Client: The target is a DUF2442 domain-containing protein from Pseudomonadota: MTISATEVRFDPDTMWVHLADGRILGVPLAWFPRLNTAGPEDLAQVQITPYGLHWDTLDEDISVPALLAEVPKLAAE

The starting binder is an antibody Fv: VH: QVQLVQSGAEVKKPGSSVKVSCKASGYIFDDYAISWVRQAPGQGLEWIGGIYPEKGKTNYNAKFQGRVTITVDKSTTTAYMELSSLRSEDTAVYFCARPFPGSNGYIMLVWGQGTTVTVSS VL: DIQMTQSPSSLSASVGDRVTITCKASQSIISHLAWYQQKPGKAPKFLIYAASYLGSGVPDRFSGSGSGTDFTLTISSLQPEDFATYFCQQSLISPVTFGQGTKLEIK

Predicted complex (target, then binder):
Amino acid sequence: MTISATEVRFDPDTMWVHLADGRILGVPLAWFPRLNTAGPEDLAQVQITPYGLHWDTLDEDISVPALLAEVPKLAAE
Amino acid sequence: QVQLVQSGAEVKKPGSSVKVSCKASGYIFDDYAISWVRQAPGQGLEWIGGIYPEKGKTNYNAKFQGRVTITVDKSTTTAYMELSSLRSEDTAVYFCARPFPGSNGYIMLVWGQGTTVTVSS
Amino acid sequence: DIQMTQSPSSLSASVGDRVTITCKASQSIISHLAWYQQKPGKAPKFLIYAASYLGSGVPDRFSGSGSGTDFTLTISSLQPEDFATYFCQQSLISPVTFGQGTKLEIK
């Protein structure tokens, strides 16, 4: 079963992904140069889909299951 | 555990083609790009291109545009890089690599073991 | 394309030394720089992303700094296992490009 995002919020260096089961992932923007160099208006245009996160103008697709797999491993160290 | 296992060494003649495989395991194949990077003997690293399997989206270094084709087989979780019109300058170790998640991953976290391609007459 | 230039090309040092390797980009890459370590006959190993963030399992004797065009990798107390070639890589603009490498030899 795939967990979906419900909300995405941005700090200057972090993307906070809120999950349907109540968890919140802190994802470093530095993982995604296109997001990290984008202005707040472009970042705010994220589309939350059943498959992940999408930005039309940035041409970026990010899988929420992949974020779930990677964030604990890299952030914990 | 994430692994990228590449096909064996190749010896090729100028003008021919080579196709290197990269079998991925231990993660959701569709959700991460696969990139190809080469290293000529005693030289640095050169990015060839990559593919995002979920959408089949490719991005190539213009230096190789027209000679390189990167593909995936989702059913076997295998990526392929084919380089045509080989020249002696193409002699190198070819690596596949998996970056951070997403369609535009450029920072290579996990690397295959490398495939030596030798182009000689 | 963004050209990445490392210096020095090679360097000899003793165990325990502080070692600094530099990387210069031909145009600003902000902080989108990665560092890799490569031992002979092996694939590169990821060390640092975004100029200063250590990868999982990377010893804290490694550190990175810089922004814009000038970046450094520092090993604070060199260990025998640090003998390797080090590459920087810009990750901002396609095609991603690597520095030519710095070979670190242990005296």

What does the site look like?

Consultant: Structures and outcomes here are computed, not measured, and each binding change reflects how a structure prediction model rates that variant's interface. HC and LC mark the binder's heavy and light chains, numbered sequentially rather than by an antibody scheme; other residues are the target's.

An acidic stretch, Asp59, Glu60 and Asp61, meets HC Lys55 and HC Lys57 of CDR-H2, and HC Ser103 and HC Asn104 of CDR-H3. A largely nonpolar patch around Trp31 and Pro33 faces CDR-H3 and the LC. A helix bearing Ala66 and Glu70 lies against CDR-H1 and CDR-H3.

Client: How do HC Ser103Arg and LC Tyr49Trp affect the thermodynamic favourability of binding?

Consultant: It is predicted to go down, so the start remains the incumbent, the best design so far. Arginine forms salt bridges with Asp59 and Asp61, but serine's side-chain hydrogen bond to Glu60 goes, as does HC Lys55's bridge to Asp61. In the LC framework, tryptophan still touches Trp31 but lacks tyrosine's hydrogen bond. The new charge pairs may not repay those losses.

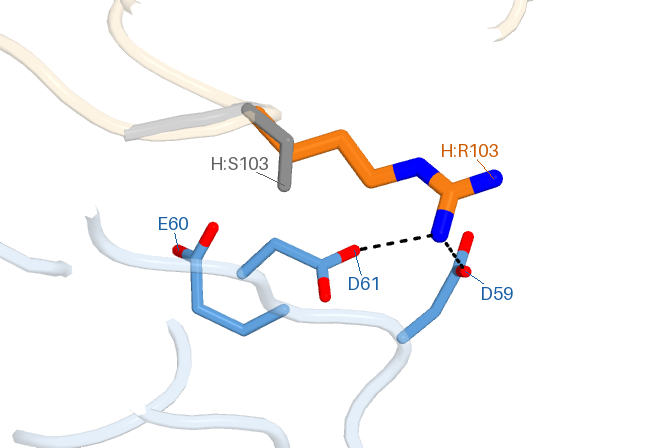
HC Ser103Arg beside Asp59, Glu60 and Asp61, with the old side chain gray, the new one orange and target residues blue. In every panel, a dashed line is a polar contact in that particular model; a bond that most other predictions lack is treated as absent in the text.

Client: What happens to binding when the binder carries HC Gly102Tyr?

Consultant: Predicted binding deteriorates sharply. This CDR-H3 glycine only grazes Phe32 and Glu60 through Ile62. The variant cannot be placed reliably, but a ring may simply not fit there.

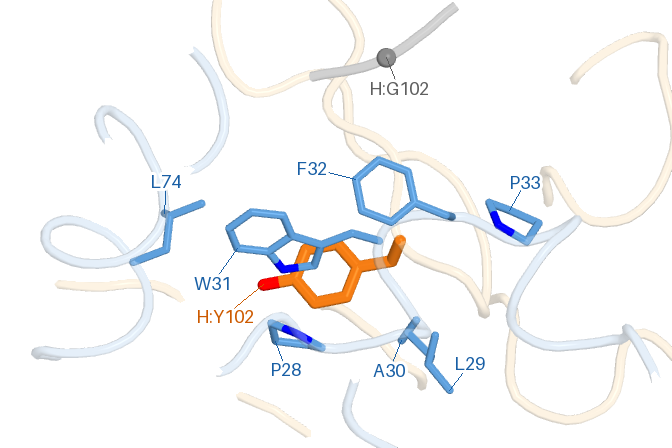
HC Gly102Tyr overlaid on the incumbent's pose, near Trp31, Phe32 and Pro33.

Client: Is HC Tyr32Asn with HC Asn104Tyr good or bad news for binding?

Consultant: Very bad news, as modelled. In the incumbent, HC Tyr32 of CDR-H1 rests against Ala66 and hydrogen-bonds to Glu70, while HC Asn104 bonds to Arg34, Glu60 and the Asp59 backbone. Both sets of contacts are at risk, but the new arrangement is uncertain and neither mutation can be singled out.

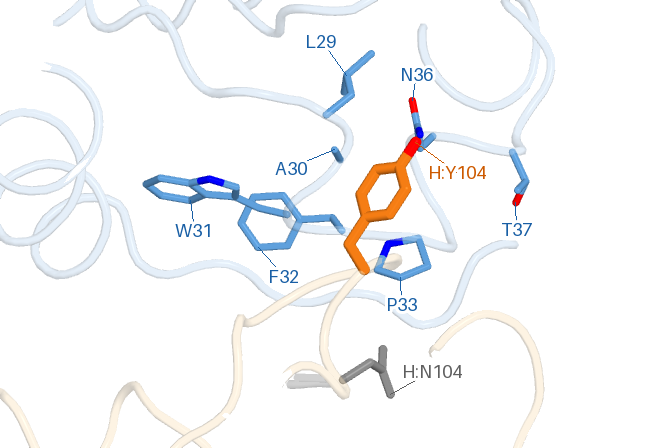
HC Asn104Tyr overlaid on the incumbent's pose, near Phe32, Pro33 and Asn36.

Client: How does HC Ser103His affect the favourability of binding?

Consultant: It goes down in the prediction. Serine hydrogen-bonds to Glu60 and the Asp61 backbone. Histidine yields no dependable structure, though its ring is plausibly too bulky for such a close approach to the strand.

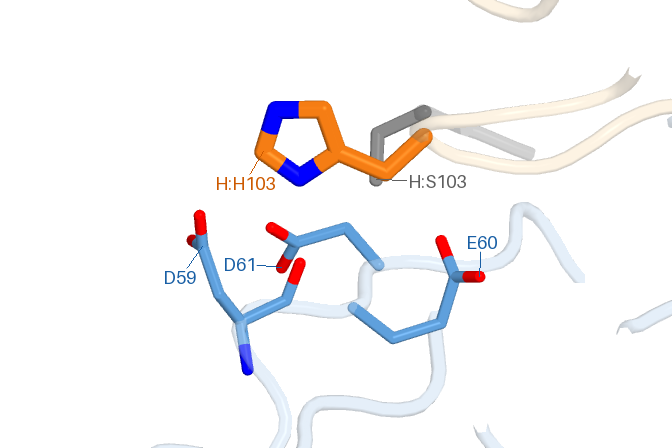
HC Ser103His with Asp59, Glu60 and Asp61.

Client: What happens to binding with HC Pro101Lys?

Consultant: It is expected to deteriorate greatly. This CDR-H3 proline nestles among Trp31, Ala66 and Glu70. Lysine's contacts are unresolved, but a flexible, charged chain probably sacrifices both the compact fit and the loop's rigidity.

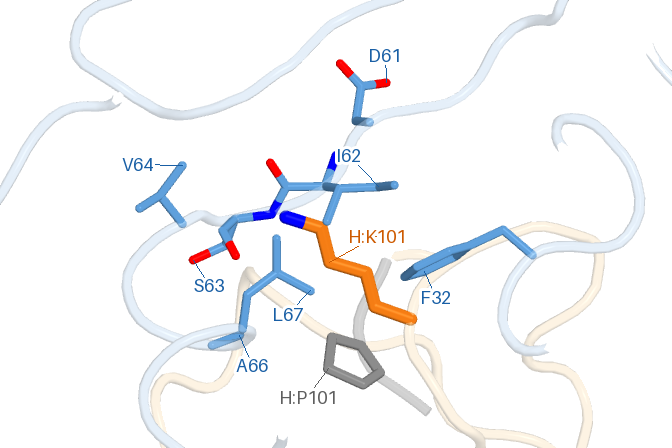
HC Pro101Lys overlaid on the incumbent's pose, near Phe32, Ile62 and Ala66.

Client: Is HC Gly105Val good or bad news?

Consultant: Good news for predicted binding, and this variant becomes the incumbent. Glycine at this CDR-H3 position makes no lasting target contact, whereas valine reaches Phe32. Burying a small hydrophobic group against that ring likely explains the gain.

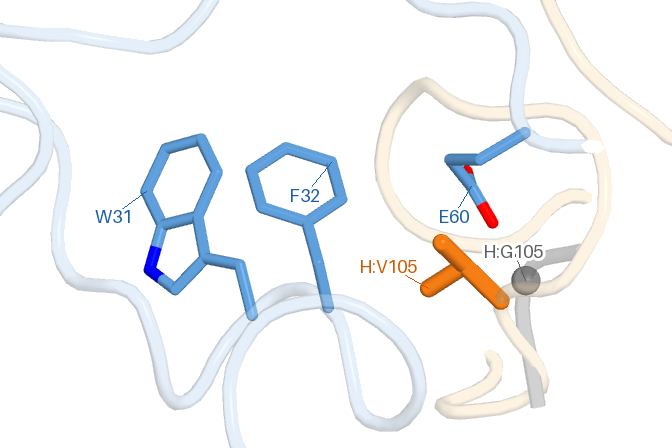
HC Gly105Val with Trp31, Phe32 and Glu60.

Client: How does favourability respond to HC Lys57Glu plus HC Ser103Tyr?

Consultant: Computed favourability falls steeply. HC Lys57 has a salt bridge to Asp59, and HC Ser103 hugs the strand at Asp61. With no trustworthy structure for the variant, I can only infer that glutamate repels the acidic stretch, tyrosine crowds it, or both.

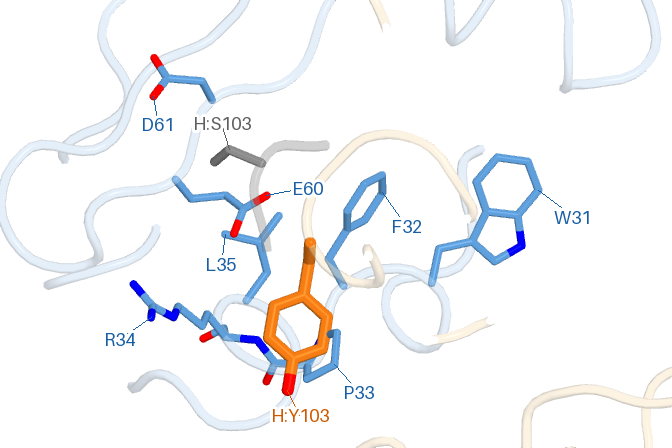
HC Ser103Tyr overlaid on the incumbent's pose, near Arg34, Glu60 and Asp61.

Client: What happens when the binder carries HC Tyr32Ser and LC Leu92Gly?

Consultant: Modelled binding deteriorates badly, and the binder's placement becomes uncertain. Serine is probably too short to replace tyrosine against Ala66 and Glu70. LC Leu92, in CDR-L3, only brushes Pro33 and Thr37, though glycine could also loosen that loop.

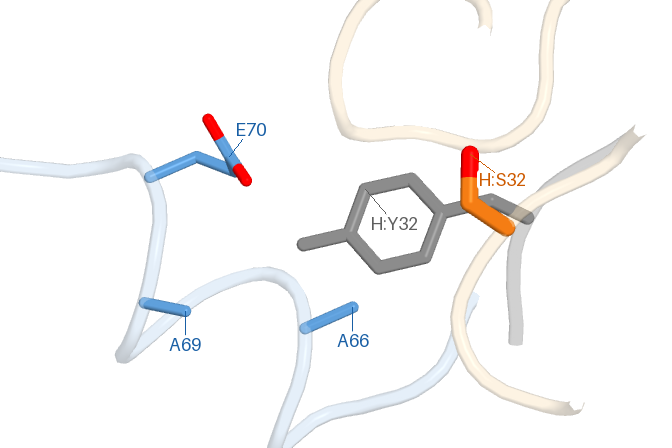
HC Tyr32Ser overlaid on the incumbent's pose, near Ala66, Ala69 and Glu70.

Client: What is the news for LC Ser91Tyr with LC Ser94Thr?

Consultant: Good: predicted binding improves, and both CDR-L3 mutations join the incumbent. LC Ser91 hardly reaches Pro33, but tyrosine lies against it and hydrogen-bonds to the Ala30 backbone. HC Tyr106 also gains contacts with Phe32, Pro33 and Glu60, while some other HC hydrogen bonds go. Neither residue at LC position 94 holds a steady contact, so tyrosine is the likelier contributor, although the pair does not isolate it.

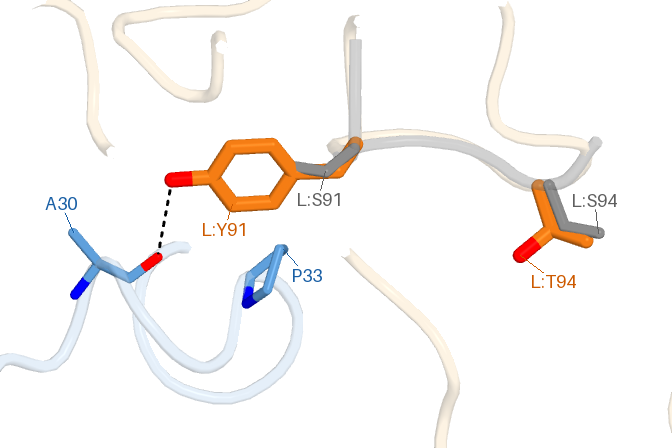
LC Ser91Tyr and LC Ser94Thr with Ala30 and Pro33.

Client: How is favourability affected by HC Pro101Tyr and HC Tyr106Ile?

Consultant: It is predicted to drop a long way. In the incumbent, the proline meets Ala66 and Glu70, and HC Tyr106 covers Phe32 and Pro33 while bonding to Glu60. The new contacts are unclear, but isoleucine has no hydroxyl for that bond, and replacing proline may distort CDR-H3.

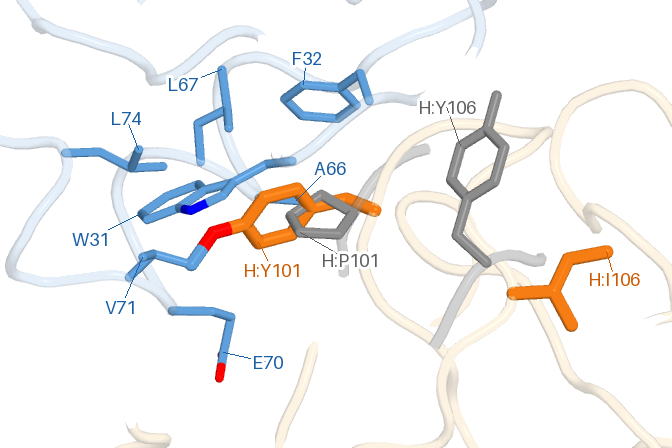
HC Pro101Tyr and HC Tyr106Ile with Trp31, Phe32, Ala66 and Glu70.

Client: What happens to binding with HC Phe100Leu and LC Leu54Ile?

Consultant: It is expected to improve, and both carry forward in the new incumbent. Phenylalanine in CDR-H3 contacts only Trp31, while leucine also reaches Glu70 and Leu74, suggesting that a branched chain fits better. HC Ser103 regains hydrogen bonds to Glu60, though HC Tyr106 loses contacts. LC position 54, in CDR-L2, has no steady contact either way, but an indirect contribution remains possible.

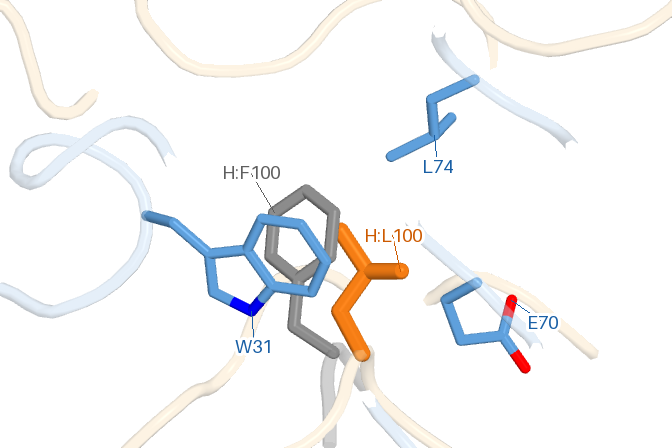
HC Phe100Leu with Trp31, Glu70 and Leu74.

Client: Are HC Val105Asp and LC His32Phe good or bad news?

Consultant: Very bad news for computed binding. Valine sits against Trp31 and Phe32, which aspartate scarcely touches, and a charge probably suits those rings poorly. In CDR-L1, phenylalanine keeps histidine's contacts with Ala30, Pro33 and Asn36 but loses the hydrogen bond to Asn36. Either mutation could contribute.

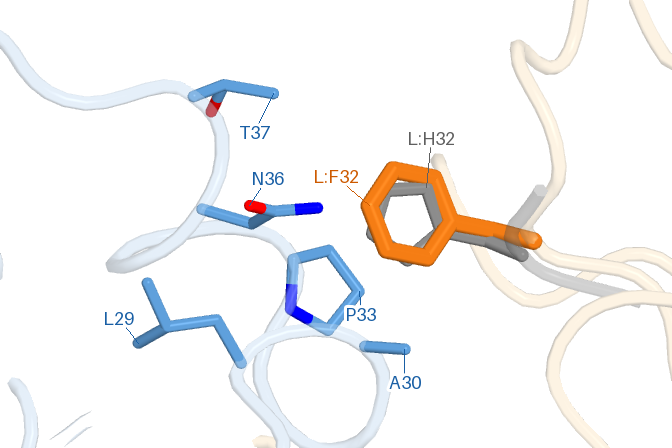
LC His32Phe with Ala30, Pro33 and Asn36.

Client: How does HC Tyr32Ile affect favourability?

Consultant: It falls sharply in the model. Isoleucine still touches Ala66 but loses tyrosine's packing and hydrogen bond with Glu70, and HC Leu100 loses Glu70 too. HC Tyr106 recovers its contacts without rescuing the variant. Hydrophobicity alone seems no substitute for tyrosine's reach and hydroxyl.

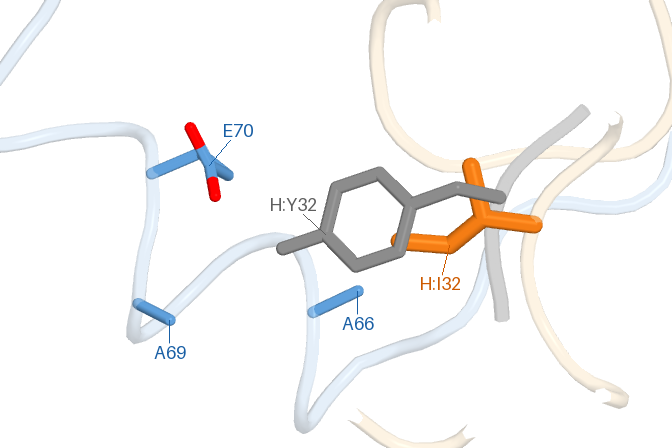
HC Tyr32Ile with Ala66, Ala69 and Glu70.

Client: What happens to binding with LC Tyr53Arg?

Consultant: It is predicted to deteriorate. This CDR-L2 tyrosine leans on Pro28, whereas arginine only skims Pro28 and Glu77, forming no salt bridge. A flat ring probably suits proline better. CDR-H3 shifts as well, with HC Tyr106 gaining contacts and HC Ser103 losing its bonds to Glu60.

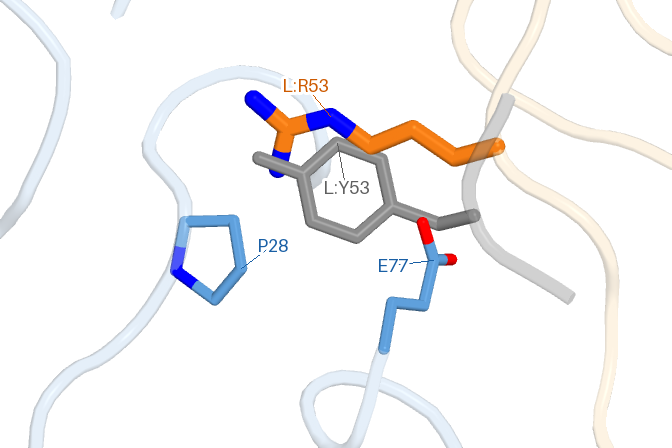
LC Tyr53Arg with Pro28 and Glu77.

Client: Is HC Tyr32Ser with LC Tyr91Ser good or bad news?

Consultant: Very bad news, by the prediction. The HC serine has no lasting hold on Ala66 or Glu70, and the LC serine gives up the Ala30 hydrogen bond and most contact with Pro33. Both keep a hydroxyl, but apparently lack the length to deliver it.

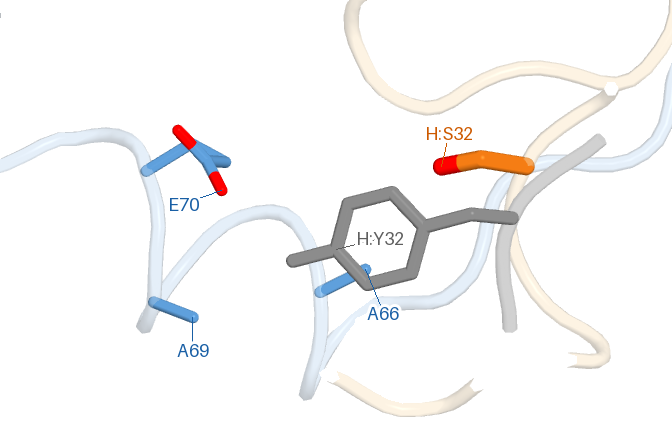
HC Tyr32Ser with Ala66, Ala69 and Glu70.

Client: How does favourability change with HC Pro101Tyr and HC Ser103Arg?

Consultant: Modelled favourability goes far down. The incumbent's proline fits against Trp31, Ala66 and Glu70, and its serine bonds to Glu60 and Asp61. No reliable arrangement emerges for the variant; two large side chains may overfill this closely fitted loop.

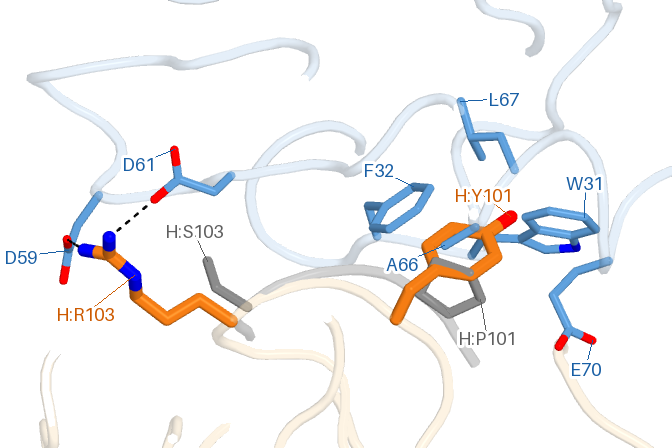
HC Pro101Tyr and HC Ser103Arg with Trp31, Asp59, Asp61 and Glu70.

Client: What happens to binding with HC Pro101Gly?

Consultant: Expected binding deteriorates greatly. Proline's packing and its backbone hydrogen bond to Trp31 give way to glancing contacts with Phe32, Asp61 and Ala66. Neighbours gain some nonpolar contacts, but HC Ser103 loses its bonds to Glu60 and HC Asn104 its bond to Arg34. Since smaller and larger replacements both fare poorly, proline's shape and stiffness seem to matter.

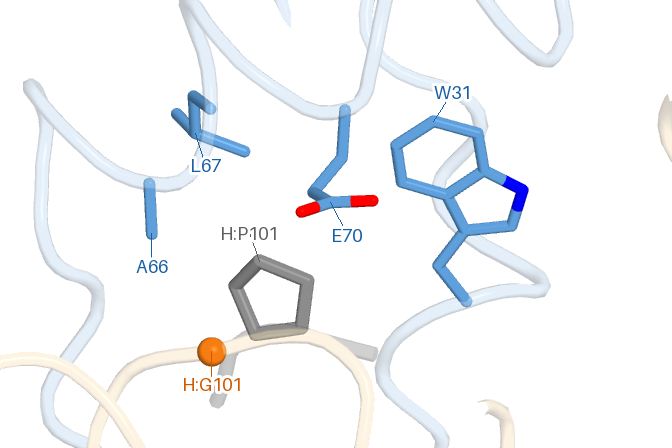
HC Pro101Gly with Trp31, Ala66 and Glu70.

Client: Which design ranks best overall?

Consultant: The incumbent carrying HC Phe100Leu, HC Gly105Val, LC Leu54Ile, LC Ser91Tyr and LC Ser94Thr. Its predicted binding is far better than the start's, with a confidently modelled interface. Its sequence is: VH: QVQLVQSGAEVKKPGSSVKVSCKASGYIFDDYAISWVRQAPGQGLEWIGGIYPEKGKTNYNAKFQGRVTITVDKSTTTAYMELSSLRSEDTAVYFCARPLPGSNVYIMLVWGQGTTVTVSS VL: DIQMTQSPSSLSASVGDRVTITCKASQSIISHLAWYQQKPGKAPKFLIYAASYIGSGVPDRFSGSGSGTDFTLTISSLQPEDFATYFCQQYLITPVTFGQGTKLEIK

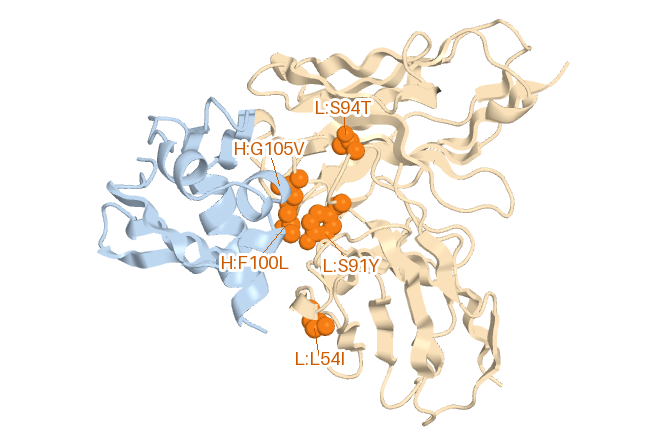
The final complex, with the target pale blue, the binder pale orange and side chains that differ from the start as orange spheres.

Client: What does this target want from a binder?

Consultant: Around Trp31, Phe32 and Leu74, the predictions favour moderately sized hydrophobic side chains, as in HC Val105 and HC Leu100. They favour rings against the target's prolines: LC Tyr53 on Pro28, and LC Tyr91 and LC His32 on Pro33, the latter two also making hydrogen bonds. The evidence for HC Leu100, LC Tyr91 and LC His32 comes only from paired mutations.

At Ala66 and Glu70, they favour keeping HC Tyr32 and HC Pro101, beside HC Arg98's salt bridge. Along the acidic stretch, they favour tiny HC Gly102 and the small polar HC Ser103 and HC Asn104, with positive charge supplied by HC Lys55 and HC Lys57.

They disfavour bulk at HC positions 102 to 104, even when it adds salt bridges, as well as shortening HC Tyr32 or replacing HC Pro101. More tentatively, they argue against acidic side chains at HC positions 57 and 105.